Client: The site on my target, an (R)-specific enoyl-CoA hydratase from Planctomycetota, mixes greasy side chains, charges and exposed backbone across a set of strands and loops. How can a helical minibinder cover the grease while satisfying the polar groups?

The target is: MTPRTRETLQLGDSGSFVKTITEKDIFSFADASGDFNPLHIDEEYARRSKFGRRIAHGILTAGIISTVLGGEIPGLGTIFGELHIRFLAPVFIGDTITATATVMEIIHPKRIRLMVACTNQSGEDVAIGNAIVRPPETTRIIA

The starting binder is: GAAERLRRAQALAREGRRLLREMMRRLRADEITAGEMFDYRMAVGDLLIAARETGNKEAVAELARFIKTMRRAILKQIAKDRRERKRNGLN

A model of the two together, with the target as the first chain:
């Protein structure tokens, strides 16, 4: 709702967002990105793979982190600068992913490092990493 | 073969335990920042990825538990850092 500005952000501030990954999400991302790797879009191909069924693009799943950064912490007006991430487990159609972000370091008022993660419905970390963002400017309080 | 994959999985889990213990030793000695602890956690993440290639579910589960333990420790360190910043007049 109200974003955290560079003057109101504190270490440990956190936010989250929950999204269930659908087939439509995967095909929409493939269309937008151009990534038509058959592991994501071809059920027969994926059935023969070590995964046994189609998996989401890792970066699609990680994209939910952008929702947290831009909508929760710091929130609206945040500029996403860097993302460093490890993909620890596959994500399947129907998985419910919780993305979380926690302010870990204030490098500079315009460079905030957050610890980020995506976990599935079983509590398994499917991705871990950090993001560096530029929070919005201080907004004057309306009396 | 299977024996080689088992040995590798066990080695990856041992390395994960070593990294966790080293991070915690440095934390108890007040010799590590939350950012440095995060780097340890990312390194264990790399070990987990490698452990998945062995097919050994026990090693993967153990490394995943280390990653969660490290997160909890990092959050505690962040809380400590927050208190320190407030004491110094910072956000």
């Amino acid at each position: 709702m109200t974003p955290r500005t560079r003057e109101t952000l504190q270490l440990g501030d956190s936010g989250s967002f929950v999204k269930t990954i659908t087939e439509k999400d995967i095909f929409s991302f493939a269309d937008a990105s151009g990534d038509f790797n058959p592991l994501h879009i071809d059920e027969e191909y994926a059935r023969r793979s070590k995964f046994g069924r189609r998996i989401a693009h890792g970066i699609l799943t990680a994209g939910i982190i952008s929702t947290v950064l831009g909508g929760e912490i710091p929130g609206l007006g945040t500029i996403f600068g860097e993302l460093h991430i490890r993909f620890l487990a596959p994500v399947f159609i129907g998985d419910t992913i919780t993305a979380t972000a926690t302010v870990m370091e204030i490098i500079h008022p315009k460079r905030i490092r957050l610890m980020v993660a995506c976990t599935n419905q079983s509590g398994e970390d499917v991705a871990i990493g950090n993001a560096i963002v530029r929070p919005p400017e201080t907004t004057r309080i309306i009396a | 073969g299977a024996a080689e994959r088992l040995r590798r999985a066990q080695a990856l889990a041992r390395e994960g335990r070593r990294l966790l213990r080293e991070m915690m030793r440095r934390l108890r000695a007040d010799e590590i920042t939350a950012g440095e602890m995060f780097d340890y956690r990312m390194a264990v993440g790399d070990l987990l990825i490698a452990a998945r290639e062995t097919g050994n579910k026990e090693a993967v589960a153990e490394l995943a538990r280390f990653i969660k333990t490290m997160r909890r420790a990092i959050l505690k360190q962040i809380a400590k850092d927050r208190r320190e910043r407030k004491r110094n007049g910072l956000n």

Consultant: Every structure and binding effect here is computed rather than measured. Binder helix 2 lies across target R86, L88, M104, M115 and I128, while helix 3 reaches target L11, D13 and D125. Each variant is made from, and compared with, the best design so far.

Client: Could R52→F, in helix 2, cost the binder some of its grip?

Consultant: Yes, the predicted grip loosens, so R52 stays. Arginine packs against target L88 and A89, hydrogen-bonds to the L88 backbone and forms a salt bridge with E124. Phenylalanine can make neither polar interaction and finds no lasting contact.

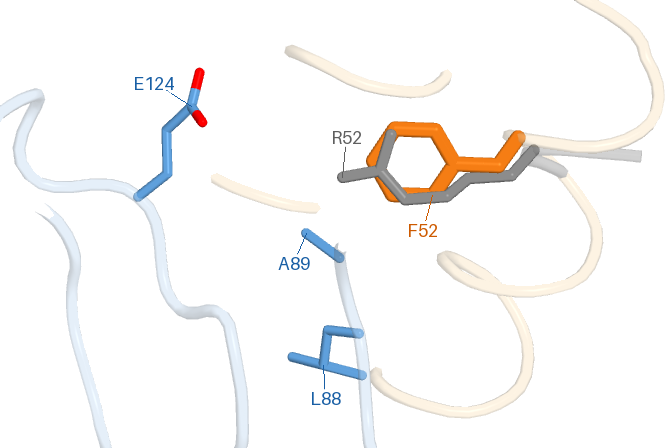
R52→F beside target L88, A89 and E124, with the old side chain gray, the new one orange and target residues blue. Throughout, dashed lines are the polar contacts of just the one model drawn; the discussion ignores those that don't recur across predictions.

Client: Is G35→R, in helix 2, predicted to give weaker binding?

Consultant: No, better binding is predicted, and the replacement is carried forward. Glycine makes no stable contact, whereas arginine pairs with target E105 and rests against R113. The added reach presumably outweighs R113's like charge.

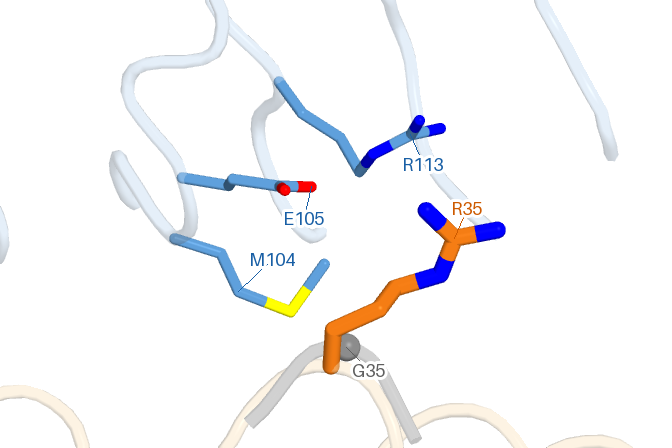
G35→R with target M104, E105 and R113.

Client: Is I67→R, in helix 3, likely to make the binder stickier?

Consultant: No, it is predicted to be far less sticky. Isoleucine only grazes target L88, D125 and I128. Arginine packs on I128 and pairs with D125, but binder K68 loses its hydrogen bond to the target G123 backbone, and binder I49 and R52 lose some packing. The new salt bridge seems to come at its neighbours' expense.

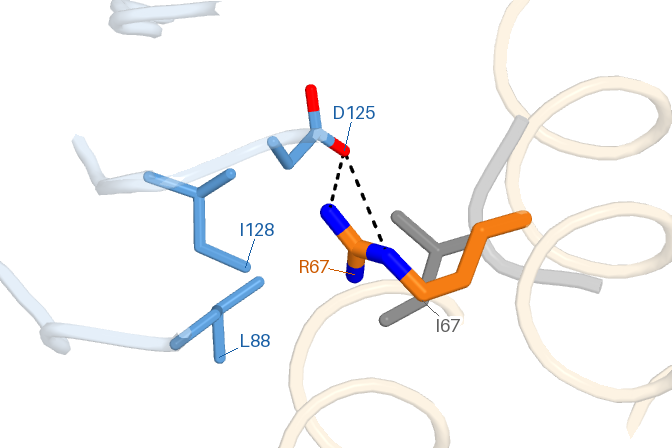
I67→R with target L88, D125 and I128.

Client: Is F38→H, in helix 2, harmful or helpful?

Consultant: Helpful, by prediction, and it joins R35 in the best design so far. Histidine keeps phenylalanine's packing on target M104, M115, G129 and N130, and adds a hydrogen bond to the G129 backbone. Satisfying that backbone may explain the gain, which comes even though binder R35 and R41 lose salt bridges to target E105 and D125.

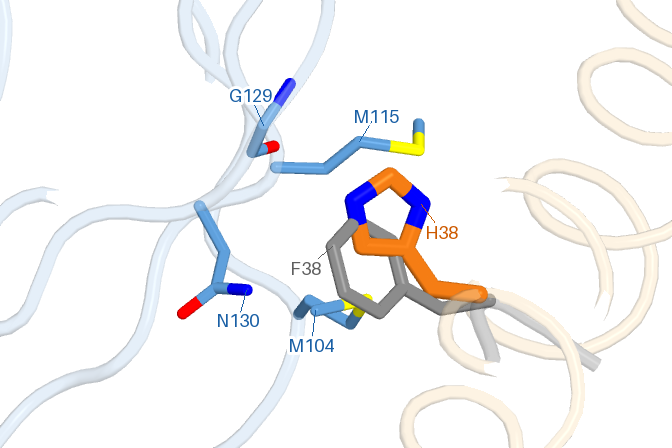
F38→H with target M104, M115, G129 and N130.

Client: Rate L48→Y, in helix 2.

Consultant: Most likely neutral for predicted binding, so it is not kept. Tyrosine lies against target L88 as leucine does, and hydrogen-bonds to E124. Binder I49, R52 and I67 lose packing, perhaps cancelling that gain.

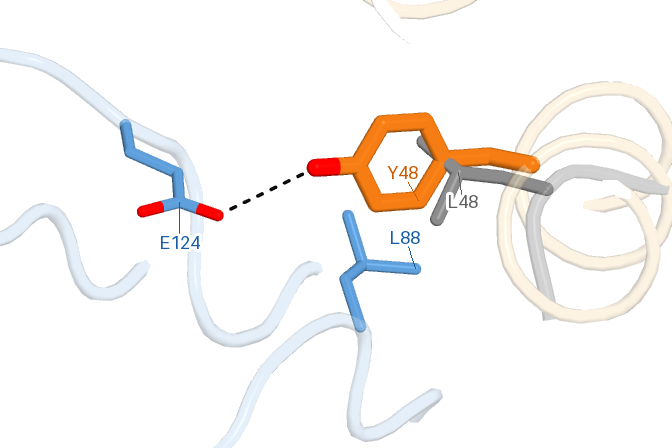
L48→Y with target L88 and E124.

Client: Is it true that G45→Q, in helix 2, would leave binding unaffected?

Consultant: No, predicted binding drops sharply. Glycine just brushes target L88 and I128. Glutamine packs on L88, but binder M42, L48 and I49 lose contacts with target I85, L88 and R86, respectively. The helix may need to lie too close here to admit that side chain.

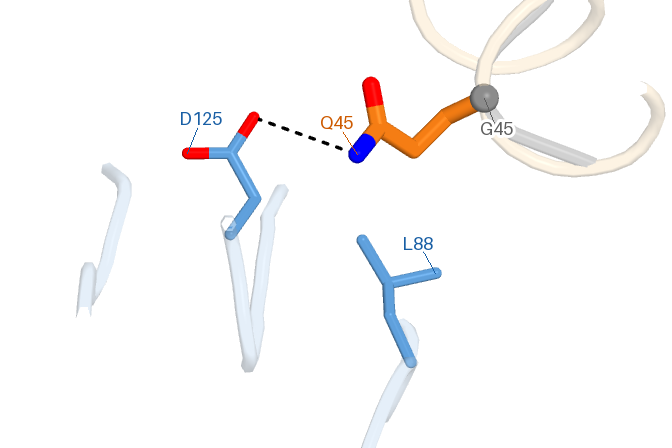
G45→Q with target L88 and D125, the old binder overlaid on the new pose.

Client: Could R71→S, in helix 3, loosen the grip?

Consultant: No, the modelled grip stays as before, and R71 remains. Either side chain only skims target M115. Binder H38 swaps its hydrogen bond from the target G129 backbone to N130, apparently without penalty.

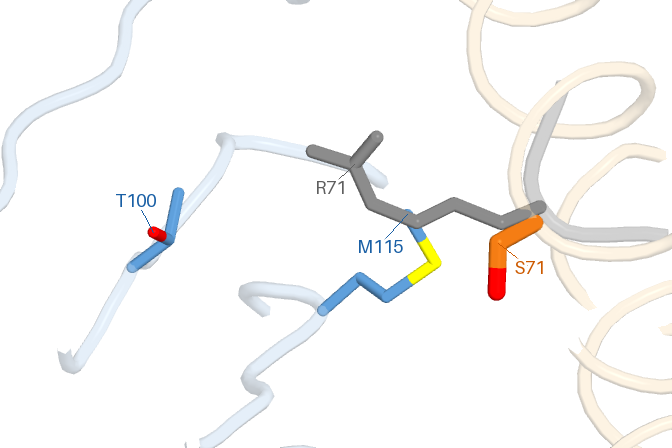
R71→S with target T100 and M115.

Client: Would one expect the H38→N variant to bind less well?

Consultant: No, comparable binding is expected, and H38 stays. Asparagine retains only target M104 from histidine's packing, yet still bonds to the G129 backbone. A ring seems dispensable here.

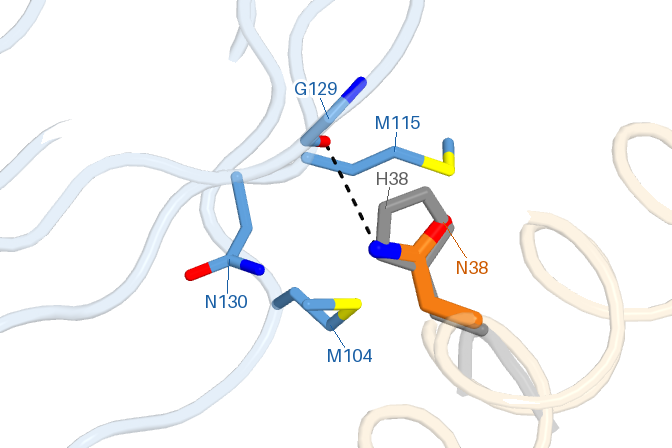
H38→N with target M104, M115, G129 and N130.

Client: Is M42→Q, in helix 2, likely to make the binder stickier?

Consultant: No, predicted binding is unchanged, and M42 stays. Methionine spreads over target I85, R86, I128 and G129. Glutamine packs only on I128 but hydrogen-bonds to its backbone, seemingly an even trade.

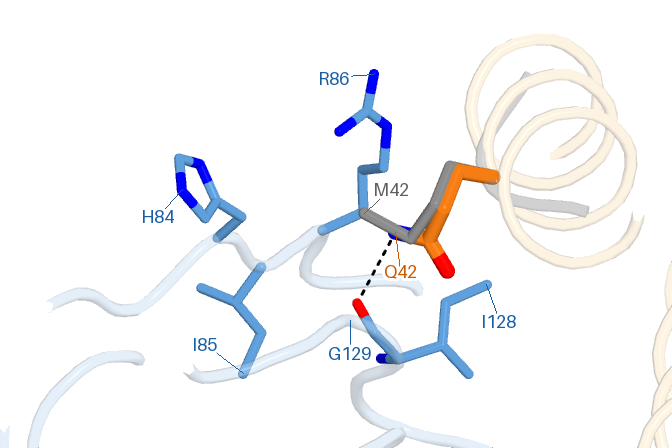
M42→Q with target H84, I85, R86, I128 and G129.

Client: Does A11→R, in helix 1, harm or help?

Consultant: Neither, according to the prediction, so it is left out. Alanine and arginine alike make no sustained contact with the target.

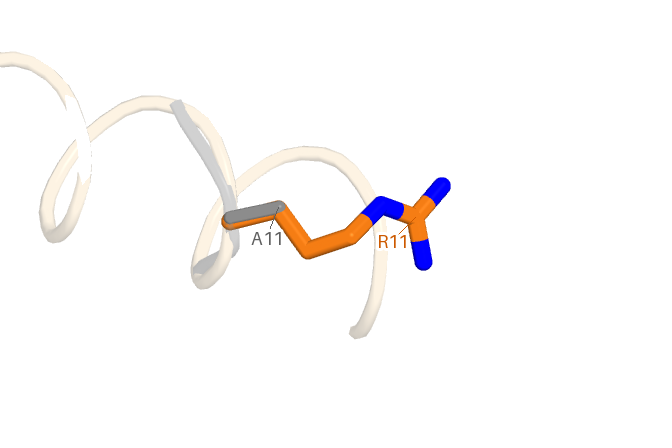
A11→R, with no target residue near enough to draw.

Client: How would you rate A43→K, in helix 2?

Consultant: Neutral in the prediction, and not adopted. Although this helix carries much of the interface, neither alanine nor lysine engages the target from this position.

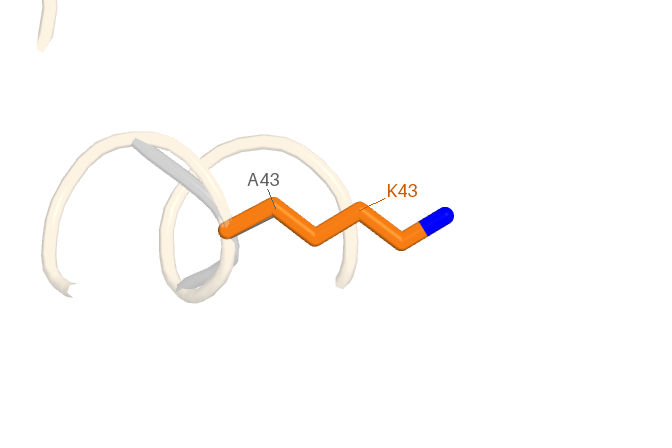
A43→K, with no target residue close enough to show.

Client: Would A34→Y, in helix 2, leave binding unaffected?

Consultant: No, computed binding falls steeply. Alanine scarcely reaches target M104, while tyrosine packs against it, and binder H38 lets go of target M115 and G129. Crowding is plausible, but H38 shifts similarly with the neutral R71→S, so the contacts don't fully explain the loss.

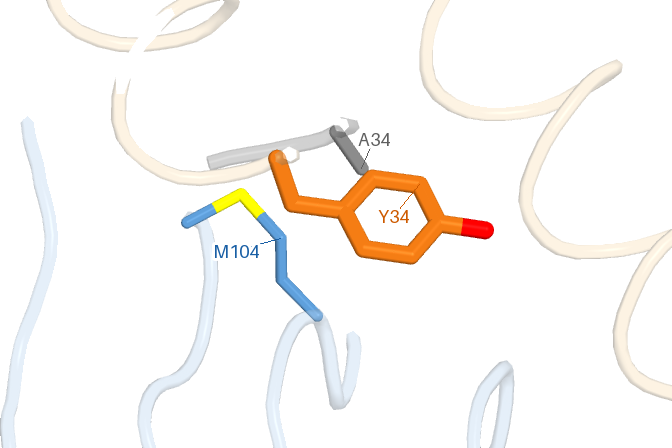
A34→Y with target M104.

Client: Could H38→Q cost the binder some grip?

Consultant: No, the predicted grip holds, and histidine remains. Glutamine gives up packing on target G129 and N130 but keeps M104, M115 and the G129 backbone bond. As with asparagine, a modest polar side chain appears sufficient.

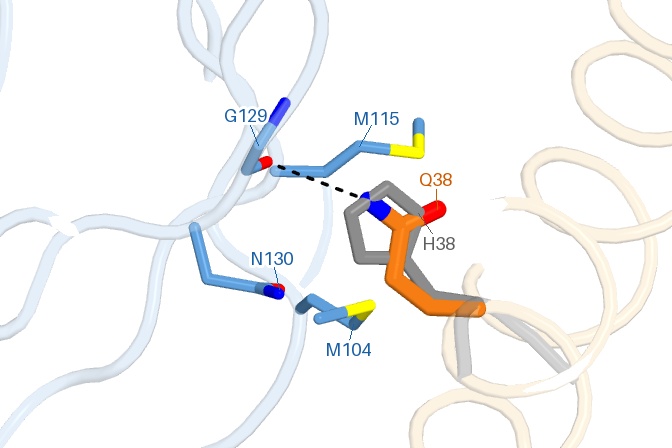
H38→Q with target M104, M115, G129 and N130.

Client: Is the G45→I variant expected to bind less well?

Consultant: Yes, weaker binding is predicted, so glycine stays. Isoleucine packs on target R86, L88 and I128, far beyond glycine's light touch, but binder H38 and M42 lose contacts. Since polar and greasy replacements both fare worse, space is the likely constraint.

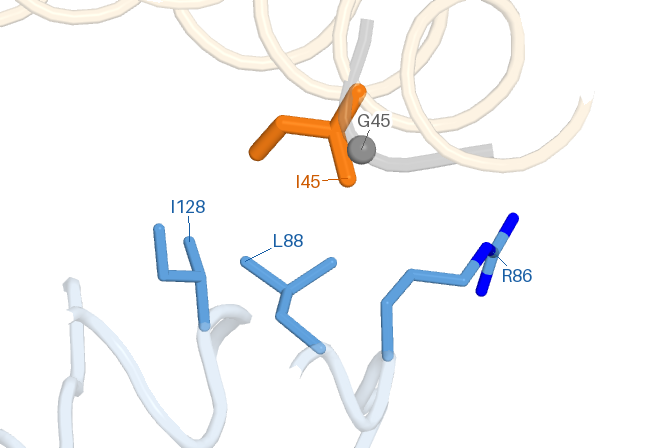
G45→I with target R86, L88 and I128.

Client: Is H38→W likely to make the binder stickier?

Consultant: No, less sticky by prediction, and it is dropped. Tryptophan preserves histidine's contacts, including the target G129 bond, and adds target H84, while binder R35 and R52 lose packing. That bond alone is evidently not enough; the larger ring may disturb the fit.

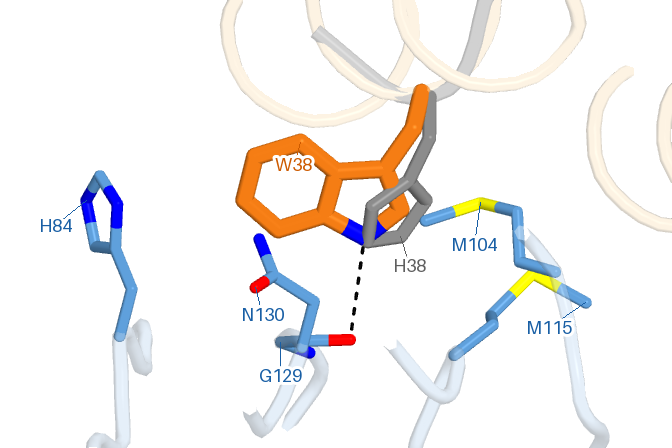
H38→W with target H84, M104, M115, G129 and N130.

Client: Is L48→W harmful or helpful?

Consultant: Very harmful, in the prediction, so L48 stays. Tryptophan extends leucine's packing from target L88 to A89. Binder I49, R52 and I67 lose the same contacts as with tyrosine, so those losses cannot explain the difference. Greater bulk without tyrosine's bond to target E124 might.

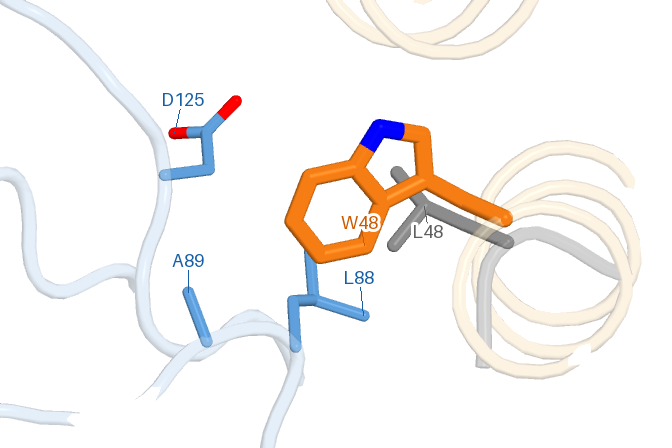
L48→W with target L88, A89 and D125.

Client: Rate R41→Y, in helix 2.

Consultant: Probably neutral for modelled binding, so R41 remains. Tyrosine keeps arginine's packing on target I128 and adds M115, and binder R71 pairs with target D125. Binder L48 and R52 lose packing on target L88, which may offset those gains.

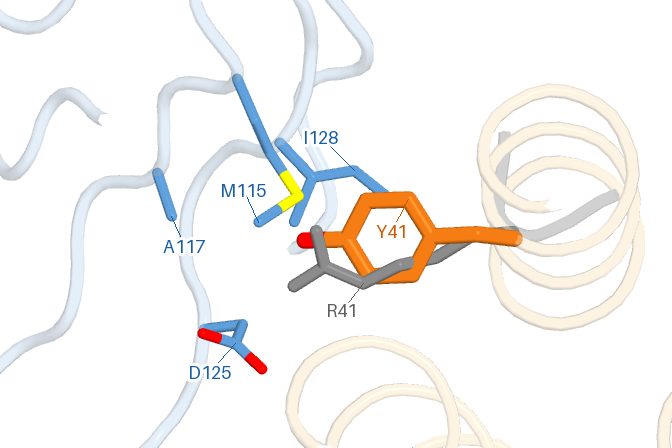
R41→Y with target M115, A117, D125 and I128.

Client: Is it true that D46→Q, in helix 2, would leave binding unaffected?

Consultant: Yes, essentially unaffected in the prediction, and D46 stays. Both side chains rest against target R86, with glutamine exchanging aspartate's salt bridge for a hydrogen bond. A neutral polar partner seems to serve equally well.

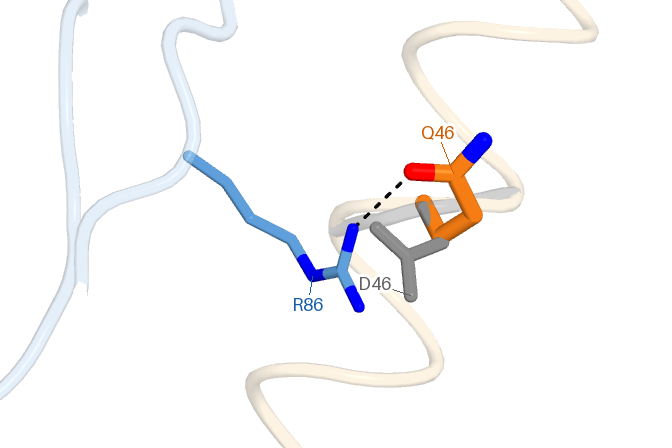
D46→Q with target R86.

Client: Which design comes out best overall?

Consultant: The one carrying G35→R + F38→H. It is predicted to bind better than the starting design, and its interface is modelled with confidence.

Its sequence is: GAAERLRRAQALAREGRRLLREMMRRLRADEITAREMHDYRMAVGDLLIAARETGNKEAVAELARFIKTMRRAILKQIAKDRRERKRNGLN

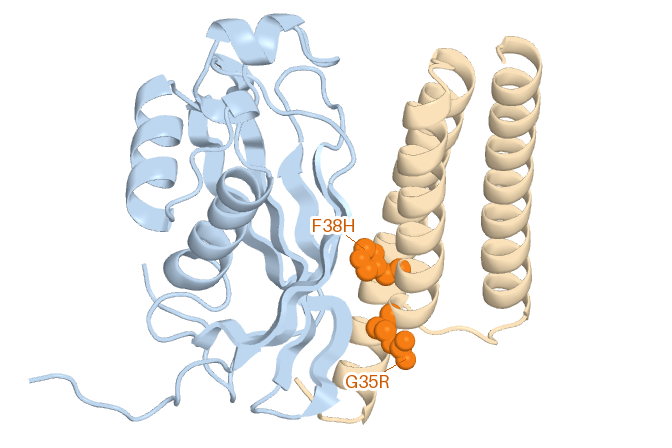
The whole final complex, with the target pale blue, the binder pale orange and the changed side chains as orange spheres.

Client: So what does this target want from a binder?

Consultant: The predictions favor arginine at binder position 35, reaching target E105 and R113, and a modest polar side chain at 38, beside target M104 and the G129 backbone. Histidine, asparagine and glutamine serve comparably there. They also favor keeping R52 for the target's L88 backbone and E124, glycine at 45, alanine at 34 and isoleucine at 67. Position 48 accepts leucine or tyrosine against target L88, 42 methionine or glutamine and 41 arginine or tyrosine against I128, and 46 aspartate or glutamine against R86.

The rest of the modelled interface is untested by replacement. Binder I49, I74, L75 and I78 cover greasy target residues including L88, M115 and L11, while binder K68 and R82 pair with target D125 and D13.

The predictions disfavor glutamine or isoleucine at 45, tyrosine at 34, tryptophan at 38 or 48, phenylalanine at 52 and arginine at 67. Several of these add contacts of their own and still fare worse, so judge each replacement by what happens to its neighbours too.